Side-chain preferences of a minibinder against a DUF2240 family protein

A phenylalanine on a loop of the target, a DUF2240 family protein from Methanomicrobiales, stands out in the binding site. Beside it runs a hydrophobic helical surface bordered by charged residues. An 82-residue minibinder meets this site mainly through its first and fourth helices. All structures and effects described here come from computer prediction, with no laboratory measurement behind them.

Target sequence: MSVRIAVAAPFKHMRKDRLQRSEFVFYIAIDRKWMNKEQANQLLERAKAEGLIAVDGGAIRPLFDVAEVSIPLGFKPTSDVLAAAESPYEELIGRIAAATEKPPQEVVAELHRIVADNFDGNLRVEAAVIILAKKYGVAFDDKLPALEKSVAKSR

Starting binder sequence: NTLRVLKRIFMASFDGFPEKDRKLIERAIEIIEDREDNGEEIREKVEEILEKLRKSMSAKDLAIVESFLDLIFEFYLEEEED

Backbone model:
Amino acid sequence: MSVRIAVAAPFKHMRKDRLQRSEFVFYIAIDRKWMNKEQANQLLERAKAEGLIAVDGGAIRPLFDVAEVSIPLGFKPTSDVLAAAESPYEELIGRIAAATEKPPQEVVAELHRIVADNFDGNLRVEAAVIILAKKYGVAFDDKLPALEKSVAKSR
Amino acid sequence: NTLRVLKRIFMASFDGFPEKDRKLIERAIEIIEDREDNGEEIREKVEEILEKLRKSMSAKDLAIVESFLDLIFEFYLEEEED
Repeated sequence: MSVRIAVAAPFKHMRKDRLQRSEFVFYIAIDRKWMNKEQANQLLERAKAEGLIAVDGGAIRPLFDVAEVSIPLGFKPTSDVLAAAESPYEELIGRIAAATEKPPQEVVAELHRIVADNFDGNLRVEAAVIILAKKYGVAFDDKLPALEKSVAKSR
Repeated sequence: NTLRVLKRIFMASFDGFPEKDRKLIERAIEIIEDREDNGEEIREKVEEILEKLRKSMSAKDLAIVESFLDLIFEFYLEEEED
């Protein structure tokens, strides 16, 4: 529910059924300050992947009825909205799974065990995935900017 | 640069550690980055720091720190070959 509200808000505010990506990100990150620009871009990508929006030629449009969504006064993102804005390591998990011929679920389980077992559970998953990529000889340099942004947002 | 980013990612995991331990880890990174010494001298100095950390960290936690330092060292070693 609250993810749908956060996605609907830019369209309702601007009274448009199509937005440029920059308009979506600006509203969420700059006007409302619900999250930073990178998180807003990640939310957009997750919304696209989950079938909430479509992207055509740099414009985005909702795939659900925005008019049916009521946006409460004082709405702020819940933990599920912020979780939807985070997924900086999914491609690395896929590379590790391919390199080791394991299902991605086993890679995720190994990551969670490393995180849970170290630093009293405070090891960053971003750090853990880099360690695991190195262990299996998987390239990770191209993902470092996204992982850095993910680290900067948490905590 | 790539190394700065890598350091930031890993040091975020150490936020809850005692200041002394954080400074030791930072010192080990500085020894690697300084390039005043050859690779064997760097490894010796880093190992001295690891011995100090071993007194205050579990073996599991220290293994993670070692993995991070090895990654940093390997990154610098590859740059020297260019």

Residues numbered above 100 belong to the target, including that loop residue, Phe119; all others belong to the binder. Each variant is built on the best design so far and compared with it.

The first swap, p.Val65Leu, lengthens a helix 4 side chain that grazes Phe119. Predicted binding is essentially unchanged. Leucine finds no lasting partner, suggesting a peripheral position.

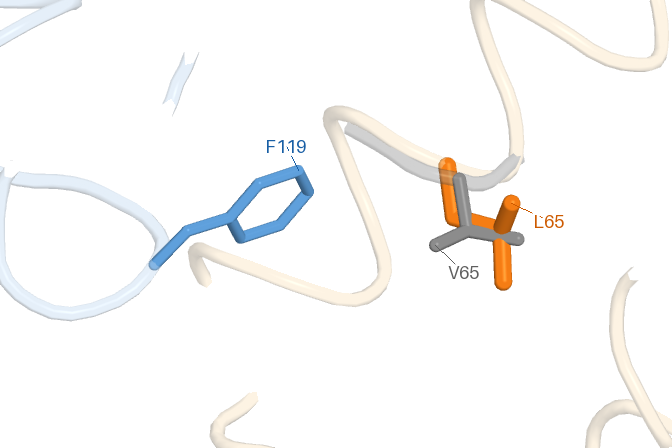
The p.Val65Leu swap near Phe119, with the old side chain gray, the new one orange and target residues blue. Here and below, any dashes link polar atoms that lie close in one sampled model; the description keeps to bonds found in a majority of the models.

The next variant combines p.Arg4Tyr, p.Ile9Tyr, p.Ala12Glu and p.Leu71Trp. Arg4 has no regular partner, Ile9 nestles among Glu126, Ala127, Ile130, Leu147, Glu148 and Val151, Ala12 skims Arg124 and Val151, and Leu71 meets Lys134 and Phe140. Together the swaps are predicted to diminish binding sharply. The binder cannot be placed reliably, so its contacts are unknown. Crowding by large rings at positions 9 and 71 is one possible cause.

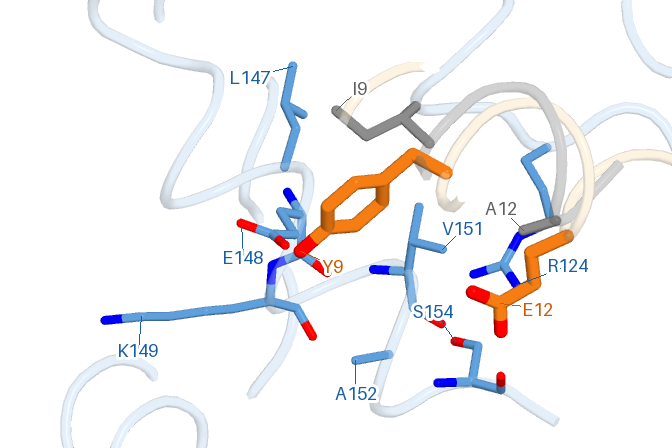
The p.Ile9Tyr and p.Ala12Glu swaps laid onto the earlier pose, near Arg124, Leu147, Glu148 and Val151.

In helix 1, p.Arg8Asn replaces an arginine that forms a salt bridge with Glu148. The prediction shows no appreciable change in binding. Asparagine hydrogen-bonds to the same glutamate, and Asp15 pairs with Arg155, which may offset the lost bridge.

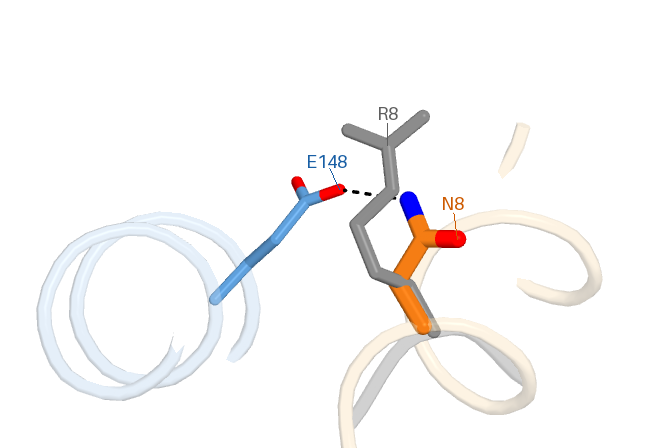
The p.Arg8Asn swap beside Glu148.

Also in helix 1, p.Thr2Asn, p.Val5Ser and p.Ser13Asn come together. Thr2 brushes Leu144, Val5 rests against Leu144 and Glu148, and Ser13 touches Phe119 and Leu123 while hydrogen-bonding to the Arg124 backbone. This combination is predicted to boost binding and becomes the best design so far. Asn2 bonds to the Asp141 backbone, Ser5 bonds to Glu148, and Asn13 keeps the backbone bond while leaning against Arg124. Phe68 also settles against Ala127, Ile130 and Ile131. Added polar bonds and packing plausibly help, though no swap can be credited individually.

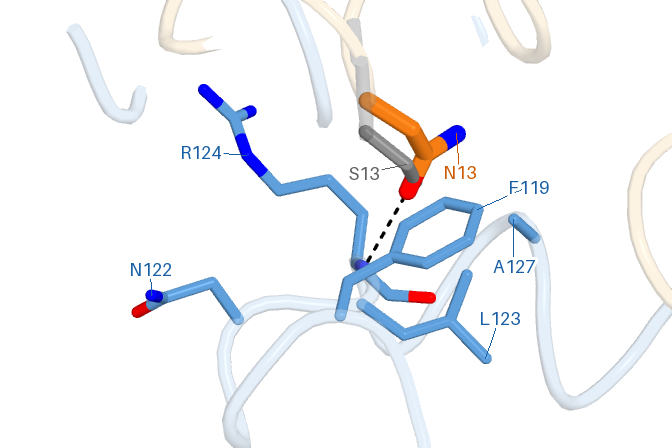
The p.Ser13Asn swap among Phe119, Leu123 and Arg124.

In helix 4, p.Asp61Tyr alters a residue that touches Phe119 and hydrogen-bonds to its backbone. The swap is predicted to diminish binding. Tyrosine stays against Phe119 but bonds to Asp120 instead, and Phe68 leaves Ile130. A short carboxylate may suit this loop edge better than a bulky ring.

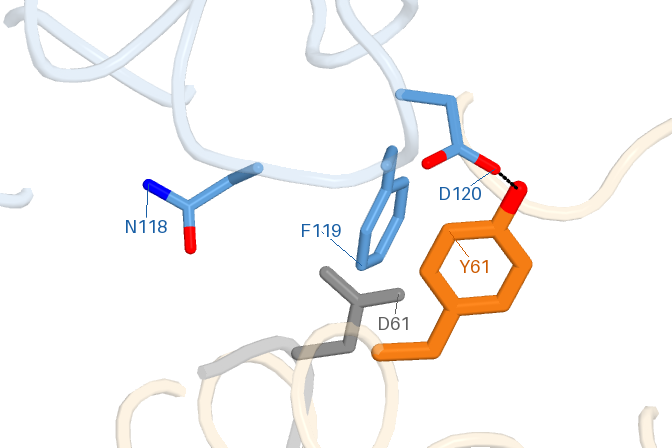
The p.Asp61Tyr swap beside Asn118, Phe119 and Asp120.

One turn along, p.Ile64Met changes a side chain lying against Asn118, Phe119 and Ile131. A boost in binding is predicted, and the swap is carried forward. Methionine retains these neighbors and reaches Leu123, while Phe68 gains Phe119 and Leu123 but gives up Ile130. The flexible, unbranched chain probably fits this hydrophobic recess more closely.

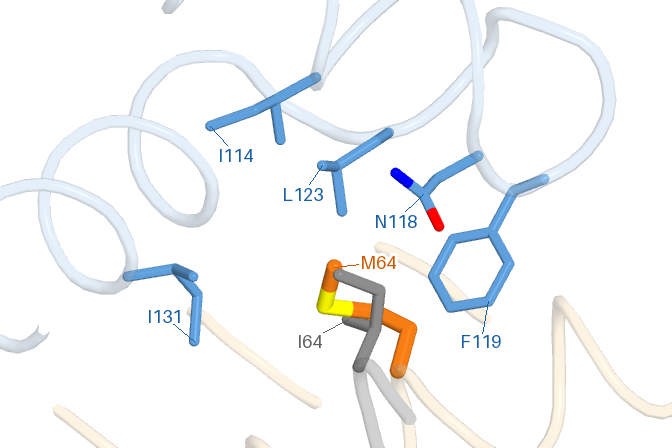
The p.Ile64Met swap among Ile114, Asn118, Phe119, Leu123 and Ile131.

Another variant carries p.Arg4Asp, p.Arg8Val, p.Asp61Ala and p.Glu74Asp. Arg4 is unengaged, Arg8 pairs with Glu148, Asp61 bonds to the Phe119 backbone, and Glu74 pairs with Lys134. The set is predicted to diminish binding. Asp74 preserves its salt bridge, but Val8 and Ala61 offer only nonpolar contact, and Phe68 parts from Phe119 and Leu123. These losses may add up, and an acid at position 4 may be unwelcome near the target's acidic residues.

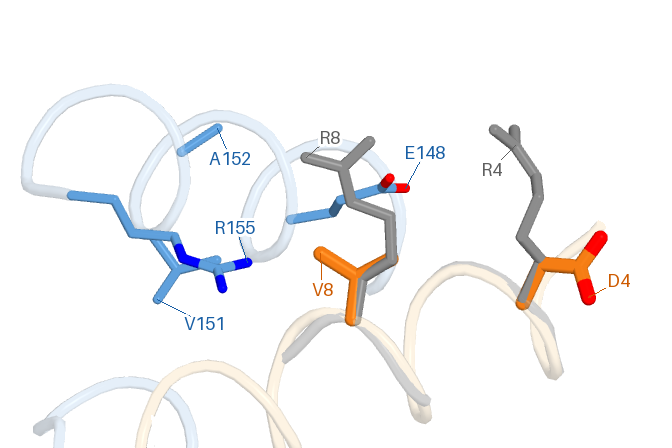
The p.Arg8Val and p.Arg4Asp swaps near Glu148, Val151 and Arg155.

The swaps p.Asn13Asp, p.Phe17Gln and p.Leu71Phe affect the residue bonded to the Arg124 backbone, a loop ring touching Phe119, and the leucine against Lys134 and Phe140. They are predicted to diminish binding greatly. Asp13 keeps the bond, Gln17 only grazes Phe119, and Phe71 extends to Ile130 and Ile131. Phe68 loses Leu123 and Ala127, and Asp15 loses a salt bridge with Arg124. A partly buried charge at 13 or crowding at 71 could be responsible.

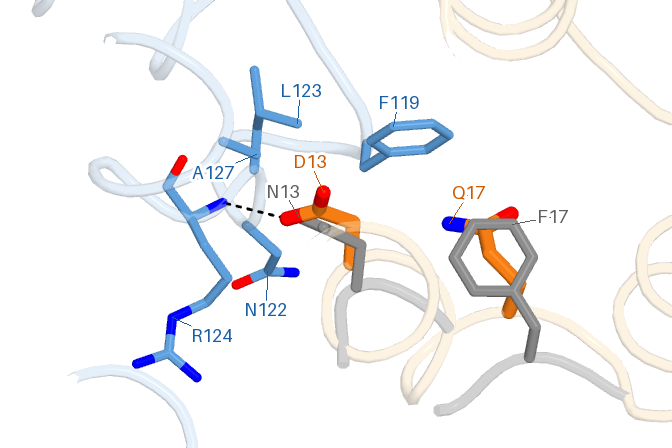
The p.Asn13Asp and p.Phe17Gln swaps near Phe119, Leu123 and Arg124.

Next, p.Ala12Leu and p.Asp15Leu accompany p.Asp61Tyr. Ala12 touches Val151, Asp15 pairs with Arg124, and Asp61 bonds to the Phe119 backbone. Predicted binding falls steeply. Leu12 still meets Val151, Leu15 has no partner, Tyr61 again bonds to Asp120, and Phe68 loses Phe119, Leu123 and Ala127. Removing the salt bridge may compound the cost seen with tyrosine alone.

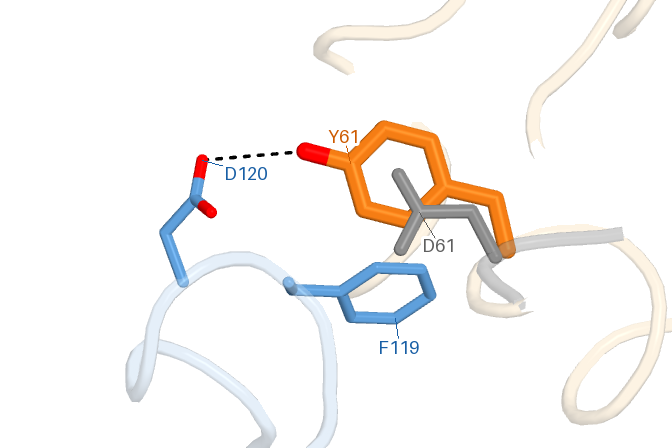
The p.Asp61Tyr swap beside Phe119 and Asp120.

The swap p.Phe68Leu shrinks a helix 4 residue touching Phe119, Leu123, Ala127 and Ile131. Binding is predicted to stay about level. Leucine retains only Ile131, and Asp61 loses its backbone bond, but new packing by Ile9 and Val65 may compensate.

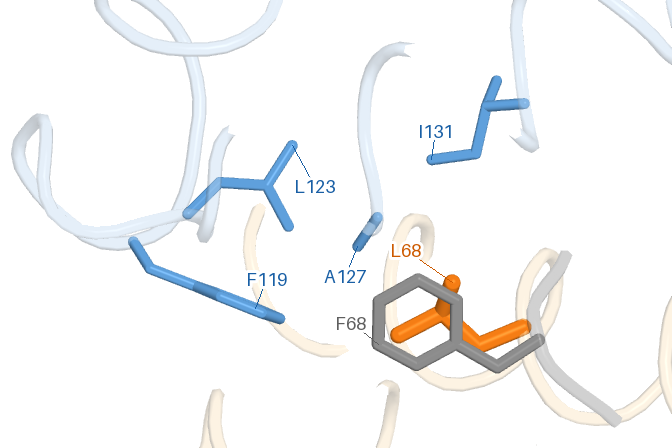
The p.Phe68Leu swap among Phe119, Leu123, Ala127 and Ile131.

A further variant joins p.Asn2Val, p.Leu6Tyr, p.Asn13Arg and p.Glu74Gln. Asn2 touches Leu144, Leu6 lies against Ile130 and Leu144, Asn13 bonds to the Arg124 backbone, and Glu74 pairs with Lys134. It is predicted to diminish binding severely. No trustworthy arrangement of the complex emerges. Arginine may be too long and too positive beside Arg124, and tyrosine too large at position 6.

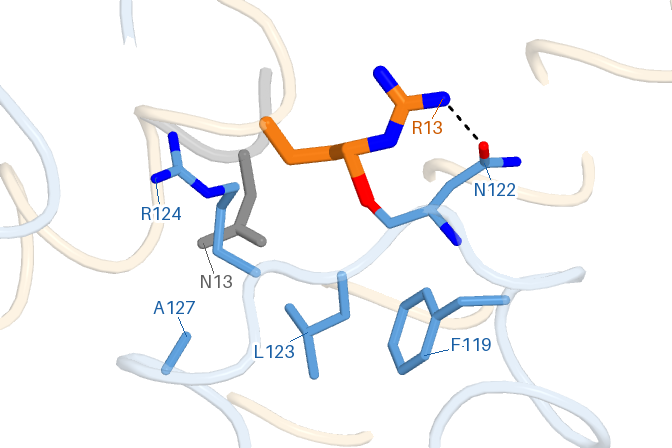
The p.Asn13Arg swap near Phe119, Leu123 and Arg124.

With p.Asn13Ala, p.Asp61Asn, p.Phe68Leu and p.Leu77Val, the changes cover the residues bonded to the Arg124 and Phe119 backbones, the ring beside Leu123 and Ala127, and a leucine outside the interface. A large drop in binding is predicted. Ala13 and Asn61 touch Phe119 without either bond, Leu68 meets only Phe119 and Ile131, and Met64 leaves Leu123. Since p.Phe68Leu is tolerated alone, even without the Asp61 bond, the lost bond at 13 is a likely contributor.

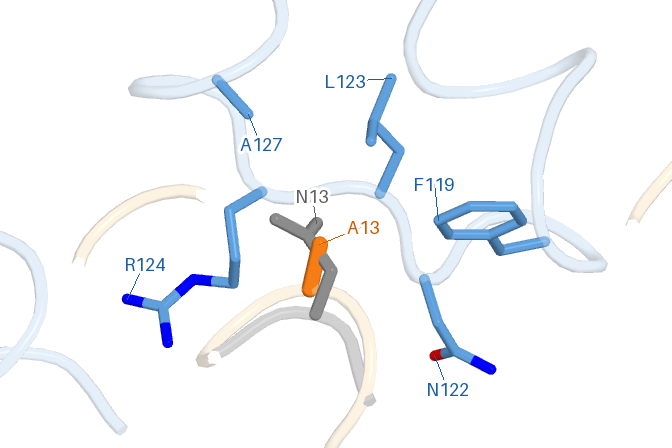
The p.Asn13Ala swap near Phe119, Leu123 and Arg124.

The following variant groups p.Arg8Asn, p.Ser58Lys, p.Ser67Gln and p.Leu71Val. Arg8 pairs with Glu148, loop residue Ser58 has no partner, Ser67 skims Ile131, and Leu71 meets Lys134 and Phe140. The group is predicted to boost binding and becomes the best design so far. Lys58 forms a salt bridge with Asp120, Gln67 rests against Ile131, Val71 keeps leucine's neighbors, and Asn8 bonds to Glu148, although Asp15 releases Arg124. Because p.Arg8Asn made little difference earlier, the gain probably comes from among the other swaps.

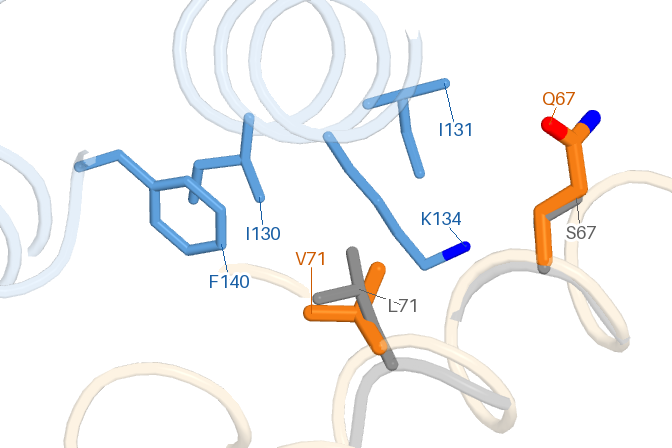
The p.Leu71Val and p.Ser67Gln swaps near Ile130, Ile131, Lys134 and Phe140.

On that background, p.Leu6Phe, p.Asn13Ser and p.Lys58Ser replace the leucine against Ile130 and Leu144, the asparagine bonded to Arg124, and the lysine paired with Asp120. The variant is predicted to diminish binding. Ser13 preserves the backbone bond, but the Asp120 bridge disappears. Phe6 trades Ile130 for Phe140, while Asn2 and Ser5 lose Leu144, suggesting that the ring lifts the start of helix 1.

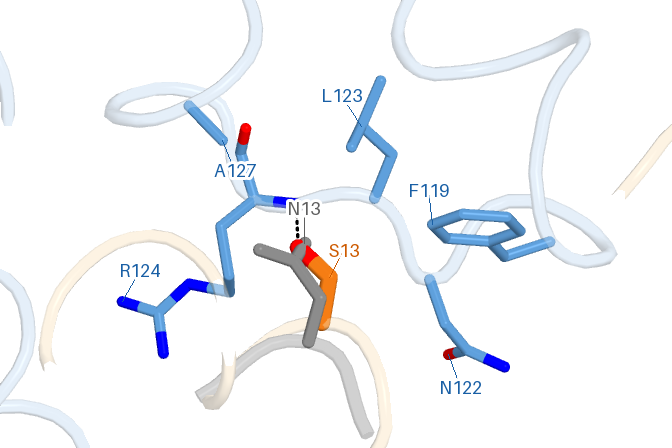
The p.Asn13Ser swap among Phe119, Leu123 and Arg124.

The swaps p.Phe17Lys, p.Lys23Glu and p.Phe75Leu involve a ring touching Phe119, a helix 2 residue outside the interface, and a helix 4 ring against Phe140, Asp141 and Leu144. Predicted binding hardly moves. Lys17 and Glu23 have no partners, and Leu75 only brushes Leu144, so both rings appear dispensable here.

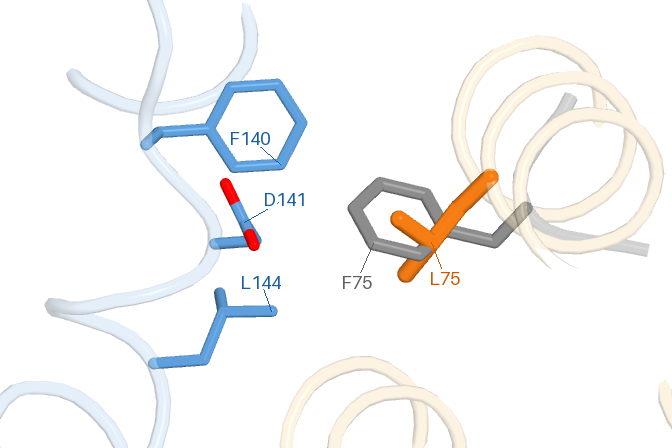
The p.Phe75Leu swap near Phe140, Asp141 and Leu144.

Alone, p.Phe75Leu removes the same ring from Phe140, Asp141 and Leu144. It is predicted to leave binding much as it was. Leucine just grazes Asp141 and Leu144, implying that this packing contributes little.

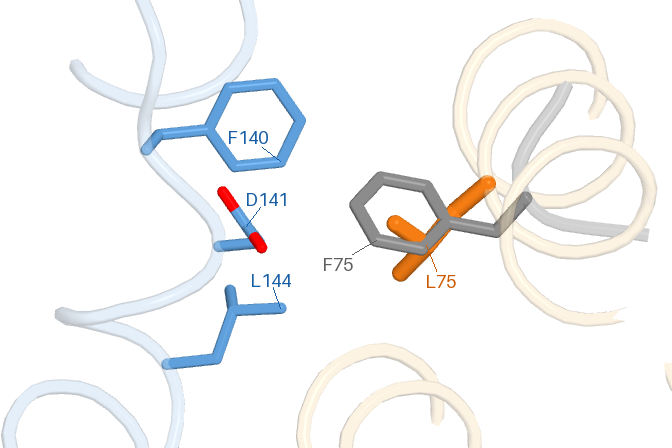
The single p.Phe75Leu swap beside Phe140, Asp141 and Leu144.

In helix 1, p.Ala12Lys lengthens a residue in light contact with Arg124, Val151 and Arg155. The predicted effect on binding is negligible. Lysine lies against Val151 but brings its charge near Arg124, so packing and repulsion may cancel.

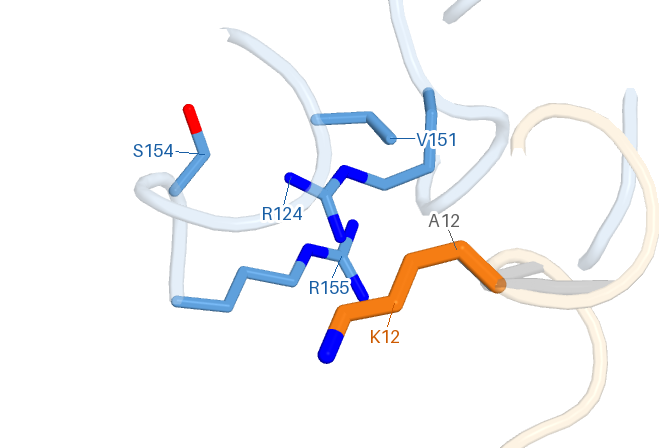
The p.Ala12Lys swap near Arg124, Val151 and Arg155.

In helix 4, p.Glu74Leu replaces the salt-bridge partner of Lys134. Binding is predicted to hold steady. Leucine makes no lasting contact, but a new pairing of Arg4 with Glu148 may make up the difference.

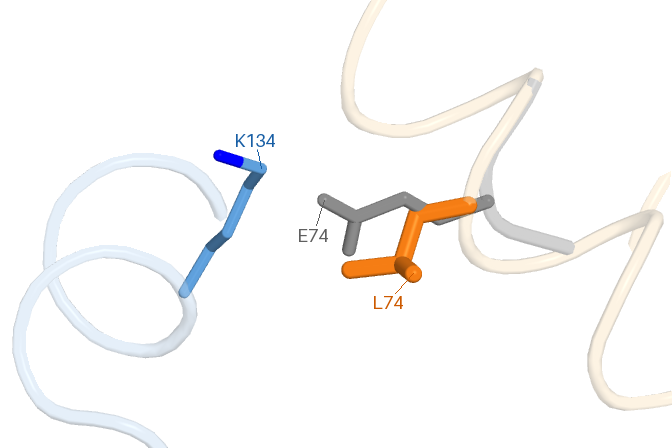
The p.Glu74Leu swap beside Lys134.

The combination of p.Ala12Pro, p.Lys58Glu and p.Glu74Gly changes the alanine near Val151 and the partners of Asp120 and Lys134. It is predicted to diminish binding drastically. Both salt bridges vanish, and although Pro12 touches Val151, Asn13 loses Phe119 and Arg124, backbone bond included. Proline probably distorts helix 1, while Glu58 may repel Asp120 and glycine may loosen helix 4.

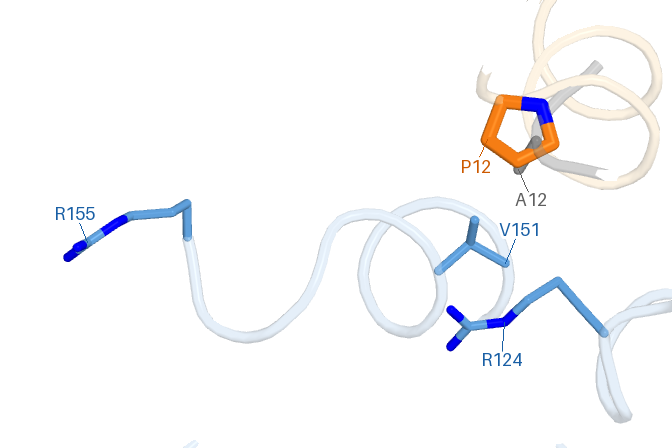
The p.Ala12Pro swap near Arg124, Val151 and Arg155.

The best design overall carries p.Thr2Asn, p.Val5Ser, p.Arg8Asn, p.Ser13Asn, p.Ser58Lys, p.Ile64Met, p.Ser67Gln and p.Leu71Val. It is predicted to bind far better than the starting design, with a confidently modelled interface.

Final binder sequence: NNLRSLKNIFMANFDGFPEKDRKLIERAIEIIEDREDNGEEIREKVEEILEKLRKSMKAKDLAMVEQFLDVIFEFYLEEEED

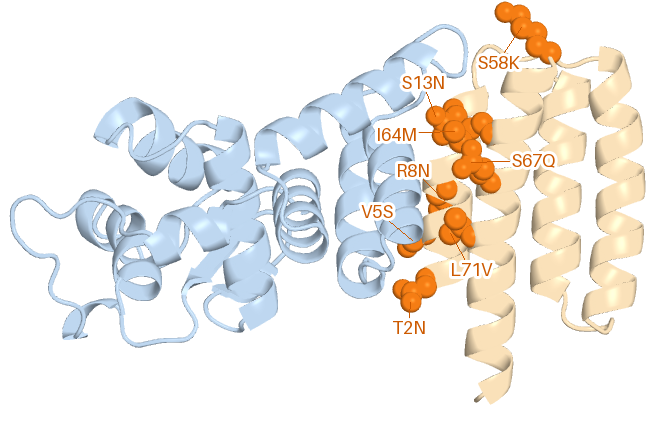
The final complex, with the target pale blue, the binder pale orange and side chains that differ from the start as orange spheres.

For this target, the predictions favor hydrophobic packing from Phe119 and Leu123 across Ala127, Ile130 and Ile131 to Leu144, supplied by binder Leu6, Ile9, Phe10, Met64 and Phe68. Flexible methionine at 64 is the one gain traced to a single swap, and position 68 also accepts leucine. Around this core, they favor asparagine at 13 for the Arg124 backbone, aspartate at 61 beside Phe119, lysine at 58 for Asp120, small polar residues at 2 and 5, glutamine at 67 and a compact aliphatic residue at 71. Positions 8, 17, 65, 74 and 75 allow some latitude.

The predictions argue against tyrosine at 61. Less certainly, because these swaps appear only in combinations, they also disfavor aromatic rings at 6, 9 and 71, charged residues or alanine at 13, an acid at 58, and proline or glycine within the interface helices.